Designing a minibinder against a bacterial DUF1543 protein

A surface rich in lysine and arginine poses an awkward chemical problem. Its charges are well solvated and its long side chains are mobile, so a binder must replace the water it displaces while finding something firm to hold. This site on a bacterial DUF1543 domain-containing protein mixes such residues with an exposed strand edge and scattered hydrophobic groups.

The target sequence: METLKKFLYLVVVGGRSPKANVELHDVRWVIGSKIEDTFDQLRNAWFGSHNGLHIDSYKKIDSIDGYKINLKNTDKTKSKKTSLKKVEIPNKNLWFVNIGGYDPSSMQEKHEFGLIVASNSSEAKNRAKSKWLIDCKQKHKDDISEVDSFTDVDDCELIKKIRNWEIELIPDDSYVEEKNVPDWFGYMRIDKK

The starting binder, 63 residues long: SEEDRRRVREKARNAVSYRIISAVPDGDEIMVVISVKDRQGDYWLIDGLLADAQPLIDRLEAQ

Predicted structure:
């Protein structure tokens, strides 16, 4: 059998929970040769009701911040040992960051999320705050020095390994900055086989 | 293994939070990758059996 190339996907899922009055969402990073290969991973990760689980959007992540994403297969042994390893700094790593922005005219906080290559979480957080929710910051009439108090980092997570796939960042001299928009968006049920 | 669980339990004393990155069935076992943040702000990966990671999970969920 020919071995298919694997890709990193950033996926927004939605669904229901009996204790929630509104539809709930999560953002997952998963591996597959095509989006359908990620469905079992998404089902296994979903915290709510199985019935109604769906994808709202996804993006295949080929490169980010001047780096190409390479996936290294680490499933080299049959040993079922459990390792505990420190992630070494100052290596560049892939980070997921989600920031929130306050809008006094709305009951709902605005959010923006994405991926950032950085040497540490502080760098990743700072870059996200400088790049995202610009519209939210501009709506405040007050002192510019208060703009930072209207946005905050809600989540910052290291993406180093997913199942048997380790993330390798390879400098890409031909990299062109692209907007953080999905490859697909809509309503794709994944609760049925 | 008991030795692997011991190592995780020792690290759990300094852990602040965790994320289950992946969990995949492998026979009667579940293989996991878990990202752990410690009090020093360092990141650690647990890569292996869910059963071996359970002491860390139990400790952080009990707070």
């Amino acid at each position: 059998m020919e071995t298919l190339k694997k890709f990193l996907y950033l996926v927004v899922v939605g669904g229901r929970s009996p204790k929630a009055n509104v539809e709930l969402h999560d953002v997952r990073w998963v591996i597959g040769s095509k989006i359908e290969d990620t469905f079992d991973q998404l089902r296994n990760a979903w915290f709510g009701s199985h019935n109604g689980l769906h994808i709202d959007s996804y993006k295949k992540i080929d490169s980010i911040d001047g780096y190409k994403i390479n996936l290294k297969n680490t499933d080299k042994t049959k040993s079922k040992k459990t390792s505990l390893k420190k992630v070494e700094i100052p290596n560049k790593n892939l980070w997921f960051v989600n920031i929130g922005g306050y809008d006094p005219s709305s009951m709902q906080e605005k959010h923006e999320f994405g991926l950032i290559v950085a040497s540490n979480s502080s760098e990743a957080k700072n870059r996200a705050k400088s790049k995202w929710l610009i519209d939210c910051k501009q709506k405040h009439k007050d002192d510019i020095s208060e703009v930072d108090s209207f946005t905050d980092v809600d989540d910052c997570e290291l993406i180093k390994k997913i199942r048997n796939w380790e993330i390798e960042l390879i400098p890409d001299d031909s990299y062109v900055e692209e907007k953080n928009v999905p490859d697909w968006f809509g309503y794709m049920r994944i609760d049925k086989k | 293994s008991e030795e692997d669980r011991r190592r995780v339990r020792e690290k759990a004393r300094n852990a602040v939070s965790y994320r289950i990155i992946s969990a995949v069935p492998d026979g009667d076992e579940i293989m996991v990758v878990i990202s752990v943040k410690d009090r020093q702000g360092d990141y650690w990966l647990i890569d292996g059996l869910l059963a071996d990671a359970q002491p860390l999970i139990d400790r952080l969920e009990a707070q």

All structures and binding outcomes here are computational estimates, and none has been measured. Each step makes substitutions in the template, meaning the best design so far, and is compared with it.

What happens with A23→L in the binder's first strand and G48→W in a loop? Prediction: the pair ranks far worse, with no reliable binding pose. Binder A23 only grazes target N44, and G48 lies lightly against target K81 and T82. Added bulk may crowd either spot, but the two effects cannot be separated.

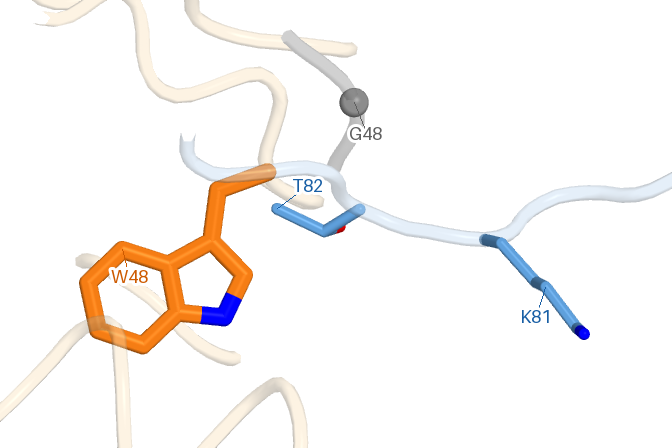
G48→W overlaid on the earlier pose near target K81 and T82, with the old side chain gray, the new one orange and target residues blue. Throughout, dashed lines are the polar contacts of just the one model drawn; the description keeps to bonds found in a majority of the models.

How does L45→F fare in the binder's third strand? Prediction: the modelled interaction gets weaker. The ring keeps the backbone hydrogen bond to target K85 and the packing on K160, and it also reaches V87 and K161. Elsewhere, binder R19 loses its salt bridge to target D155, which may outweigh the extra packing. L45 stays.

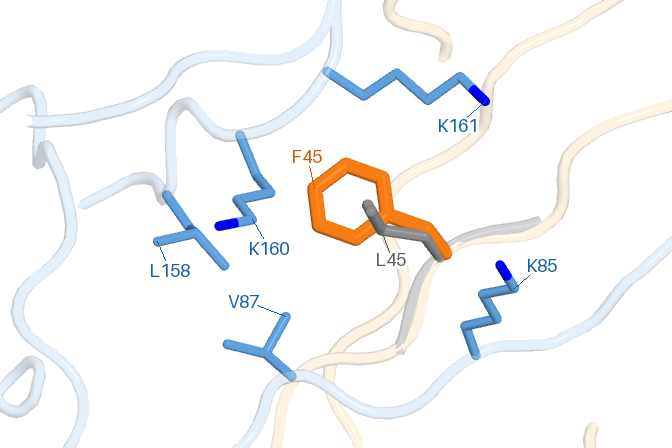
L45→F among target K85, V87, L158, K160 and K161.

What about D42→N with Y43→F, in the same strand? Prediction: the design ranks far worse and has no dependable pose. Binder D42 forms a salt bridge with target K86, while Y43 pairs its backbone with V87 and packs on V87, W95 and L158. One substitution removes a charge and the other a hydroxyl, and either could be responsible.

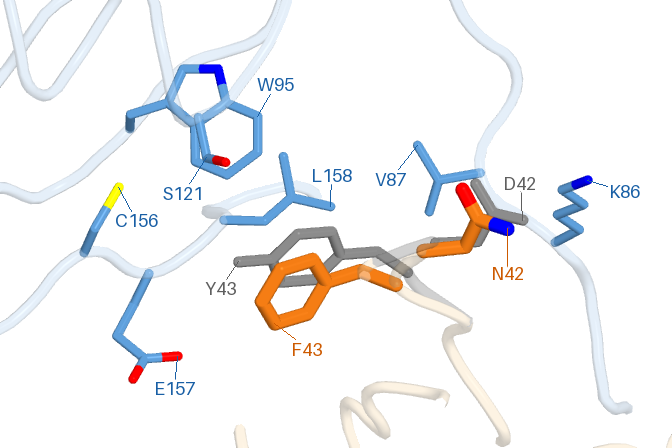
D42→N and Y43→F overlaid on the earlier pose, near target K86, V87, W95 and L158.

What follows from K11→L in the first helix and R19→Q in the first strand? Prediction: a weaker modelled interaction. Leucine packs on target L84 as lysine does, but glutamine finds no lasting contact to replace the arginine's salt bridges with D155 and E157. The binder shifts, with S22 and V24 losing contacts to target R163 and V33 to K161. The missing charge is a plausible cause, though it is not tested alone.

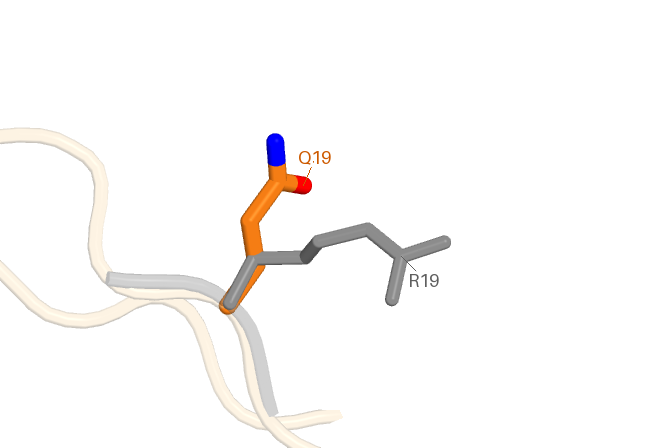
R19→Q, with the old binder overlaid on the new pose and no target residue near enough to draw.

How do R19→K and the third-strand substitution D47→E do together? Prediction: they rank far worse, leaving the pose uncertain. Binder R19 bridges to target D155 and E157, while D47 bridges to K161 and pairs its backbone with S83. Both charges are preserved, so the loss suggests that shape or reach matters at one position or both.

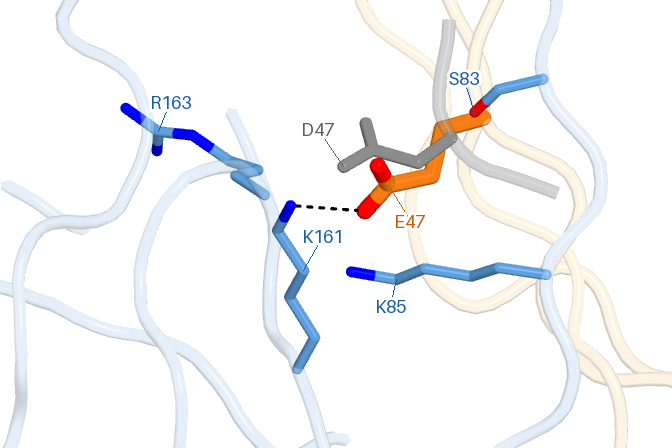
D47→E with target S83, K85, K161 and R163.

What does V33→D do in the second strand? Prediction: the ranking is essentially unchanged. Valine packs on target K161 and R163, whereas aspartate forms a salt bridge with K161 and both packs on R163 and hydrogen bonds to its backbone. Binder I21 and S35 gain contacts with target E157, but S22 loses its hydrogen bond to R163. The trade appears even, and the template keeps valine.

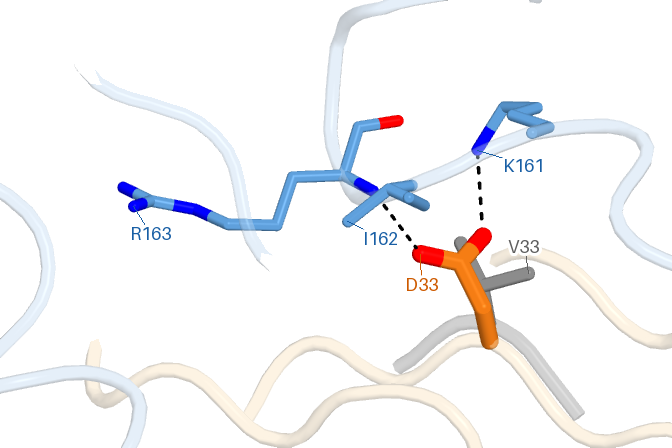
V33→D beside target K161, I162 and R163.

What is the effect of D47→H? Prediction: the modelled interaction gets much weaker, and no convincing pose emerges. A bulkier, mostly neutral ring cannot reproduce the aspartate's salt bridge with target K161, and it may also disturb the backbone pairing with S83.

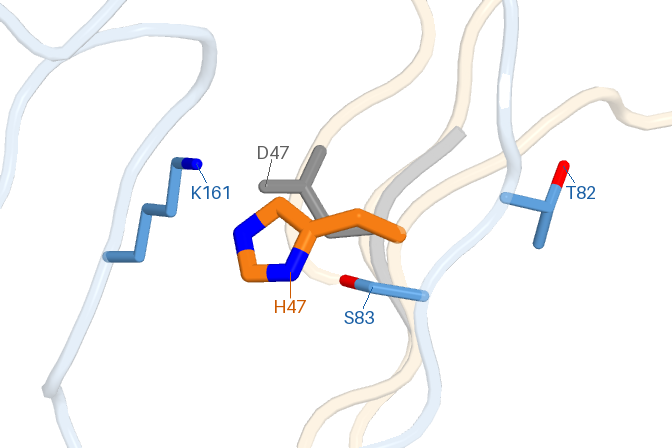
D47→H overlaid on the earlier pose, near target T82, S83 and K161.

And D47→E on its own? Prediction: this ranks far worse too, again without a trustworthy pose. Glutamate carries the same charge one methylene farther out, so charge alone is not enough. Aspartate's length probably lets it meet target K161 while its backbone stays paired with S83. This substitution could account for the earlier result with R19→K, leaving that lysine's effect unknown.

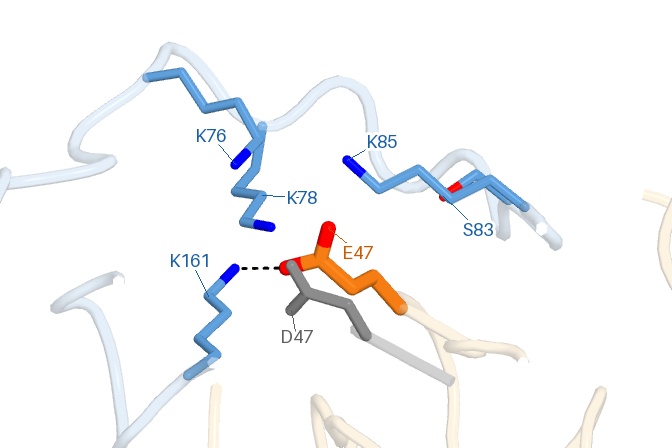
D47→E with target K76, K78, S83, K85 and K161.

What comes of D26→K in the first strand? Prediction: a far worse ranking and no settled pose. Binder D26 forms a salt bridge with target K80. Reversing the charge puts one lysine near another, likely turning attraction into repulsion.

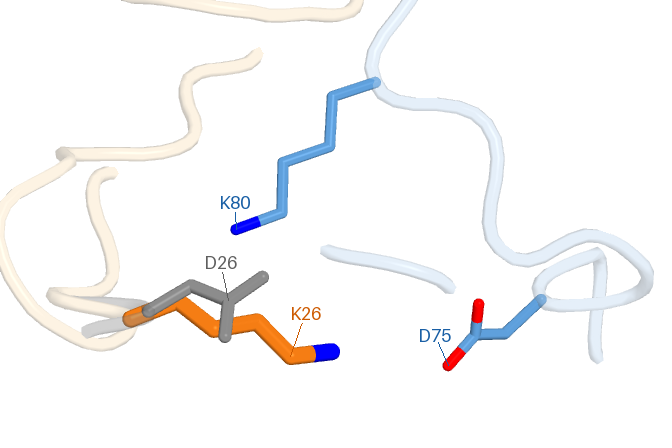
D26→K overlaid on the earlier pose, near target D75 and K80.

How does the same strand respond to S22→G? Prediction: the modelled interaction becomes much weaker, with the binder's placement in doubt. Serine packs on target R163 and hydrogen bonds to its backbone. Glycine has no side chain for either job, and its flexibility may loosen the strand as well.

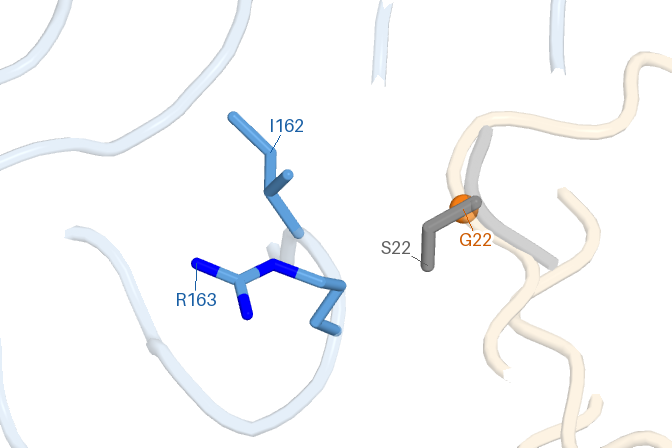
S22→G overlaid on the earlier pose, beside target I162 and R163.

Where does D52→Y, in the second helix, leave the design? Prediction: it ranks worse. Tyrosine still packs on target T82 but loses the hydrogen bond that aspartate makes to it. A larger surface apparently does not compensate for a well-placed polar group.

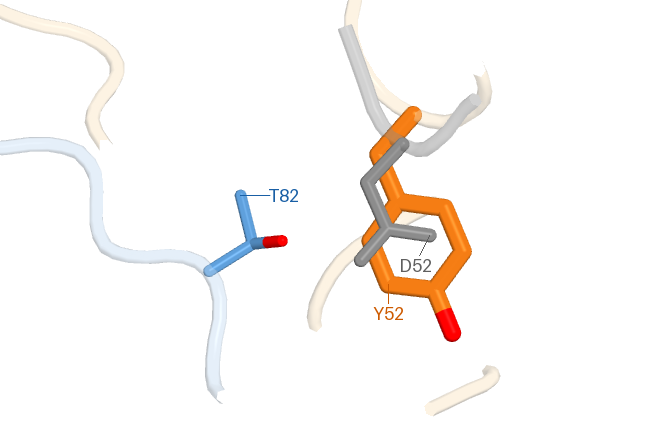
D52→Y next to target T82.

What happens with A23→V in the first strand? Prediction: the modelled interaction gets stronger. Where alanine hardly reaches target N44, valine packs against it, and the binder backbone now hydrogen bonds to it. Valine's branched side chain favors strands and may both fill the gap and steady the backbone. Although binder D47 loses its packing on target K161, this design becomes the template.

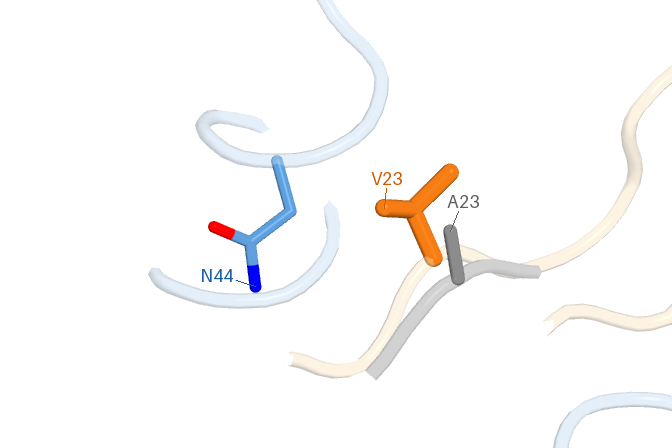
A23→V next to target N44.

How does E29→Q play out in the second strand? Prediction: it ranks better, and the substitution is carried forward. The salt bridge to target K80 becomes a hydrogen bond, and binder I46 loses its packing on target L84. These contacts do not explain the gain. Possibly K80, already paired with binder D26, has little need of another acid.

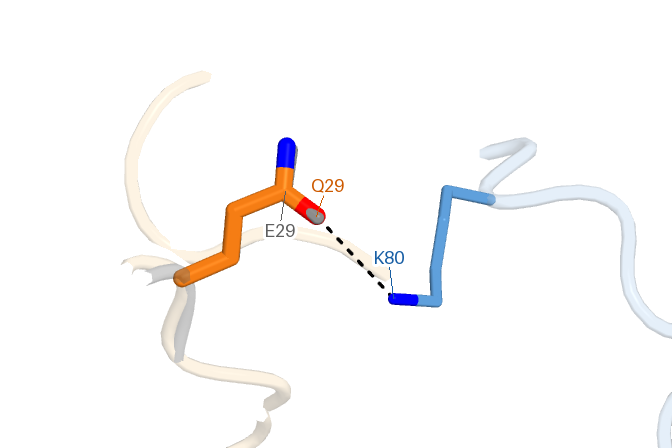
E29→Q next to target K80.

What about L45→N in the third strand with G48→Q in the nearby loop? Prediction: the pair ranks far worse, with no credible pose. Asparagine puts a polar amide where leucine packs on target V87 and K160, and glutamine adds a side chain close to K81 and T82. Lost hydrophobic packing or a strained loop could each explain it.

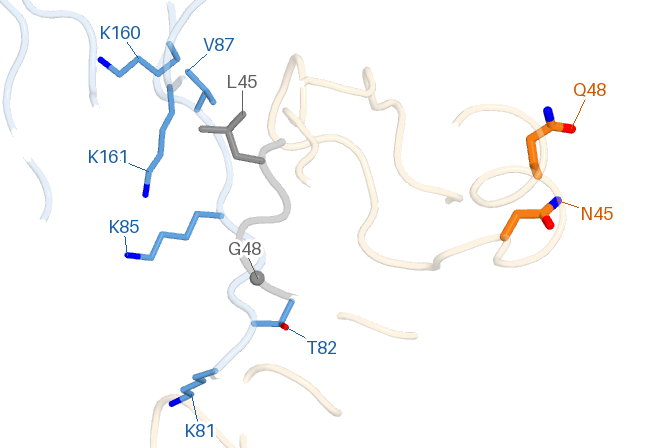
L45→N and G48→Q overlaid on the earlier pose, near target K81, T82, K85, V87, K160 and K161.

What does K11→T do in the first helix? Prediction: the modelled interaction weakens, so lysine stays. Threonine still packs on target L84, and binder I46 regains its contact there, so the contacts offer no clear reason. Threonine's short, branched side chain may be less suited to the helix.

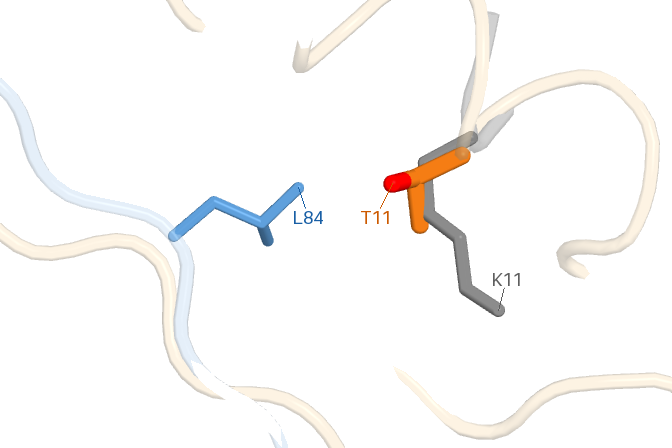
K11→T next to target L84.

How does K11→M fare alongside L45→F? Prediction: the combination ranks better, and both substitutions enter the template. Methionine keeps the packing on target L84 with an uncharged, flexible chain. Phenylalanine retains leucine's contacts with K85, V87 and K160 and adds L158 and K161. Binder D42 gains packing on target E88 and a hydrogen bond to the I89 backbone, while W44 loses its packing on K85. Since L45→F alone ranks worse in the starting design, its value may depend on context, and neither substitution can claim the credit.

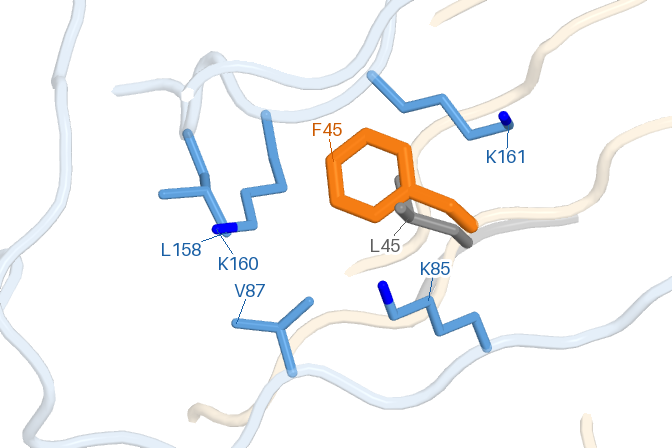
L45→F surrounded by target K85, V87, L158, K160 and K161.

What is the result of D52→P in the second helix? Prediction: a much weaker modelled interaction, with no clear pose. Like tyrosine, proline gives up the aspartate's hydrogen bond to target T82. It also constrains the backbone and may distort the helix, which could explain the larger loss.

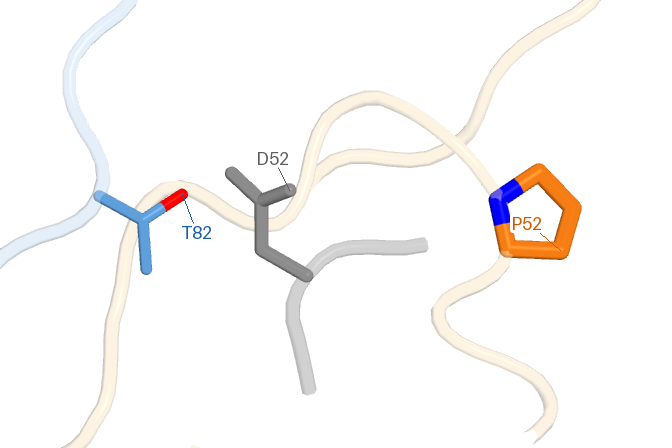
D52→P overlaid on the earlier pose, beside target T82.

How does D47→E behave in the current template? Prediction: it ranks far worse, once more lacking a reliable pose. Aspartate still pairs its backbone with target S83 and bridges to K161, and the substitutions elsewhere do not appear to make room for a longer acid.

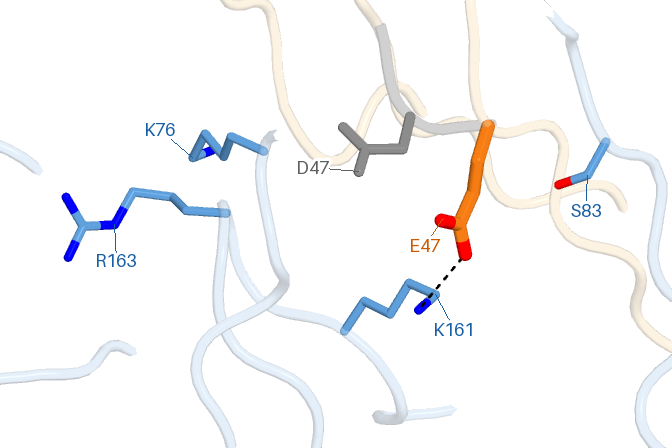
D47→E with target K76, S83, K161 and R163.

The best design carries K11→M, A23→V, E29→Q and L45→F. It ranks far better than the start, and its interface is predicted with confidence.

Its sequence: SEEDRRRVREMARNAVSYRIISVVPDGDQIMVVISVKDRQGDYWFIDGLLADAQPLIDRLEAQ

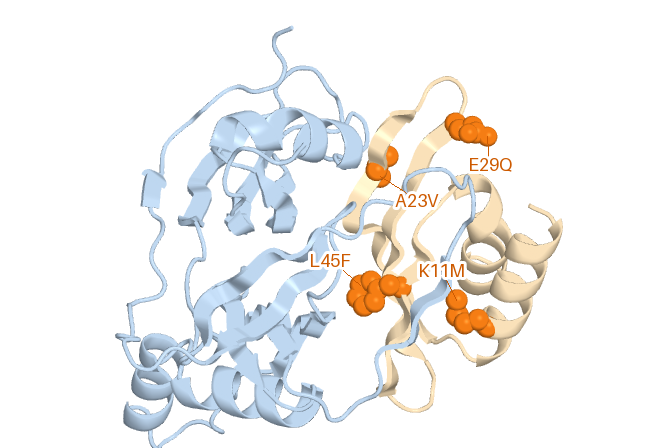
The final complex, with the target pale blue, the binder pale orange and the side chains that differ from the start as orange spheres.

The predictions favor a binder whose third strand pairs with the target's edge, through binder Y43, F45 and D47 against target V87, K85 and S83. Hydrophobic side chains support that pairing: Y43 lies on target W95 and L158, F45 on V87 and L158, and M11, W44 and I46 on L84. At binder position 23, a compact valine suits target N44.

Around this core, the models favor precisely placed polar groups. Binder D47 meets target K161, D26 meets K80, S22 holds the R163 backbone and D52 hydrogen bonds to T82. Binder R19, facing target D155 and E157, and D42, facing K86, also look worth keeping, although they are only changed in pairs. Extra acid is not automatically useful: position 33 does as well with valine, and position 29 does better with glutamine, though that contact with K80 is not evident in the final model.

The predictions argue against glutamate or histidine at binder position 47, a positive charge at 26, glycine at 22, threonine at 11, and tyrosine or proline at 52. Replacing G48 also calls for caution, since both paired substitutions involving it rank far worse.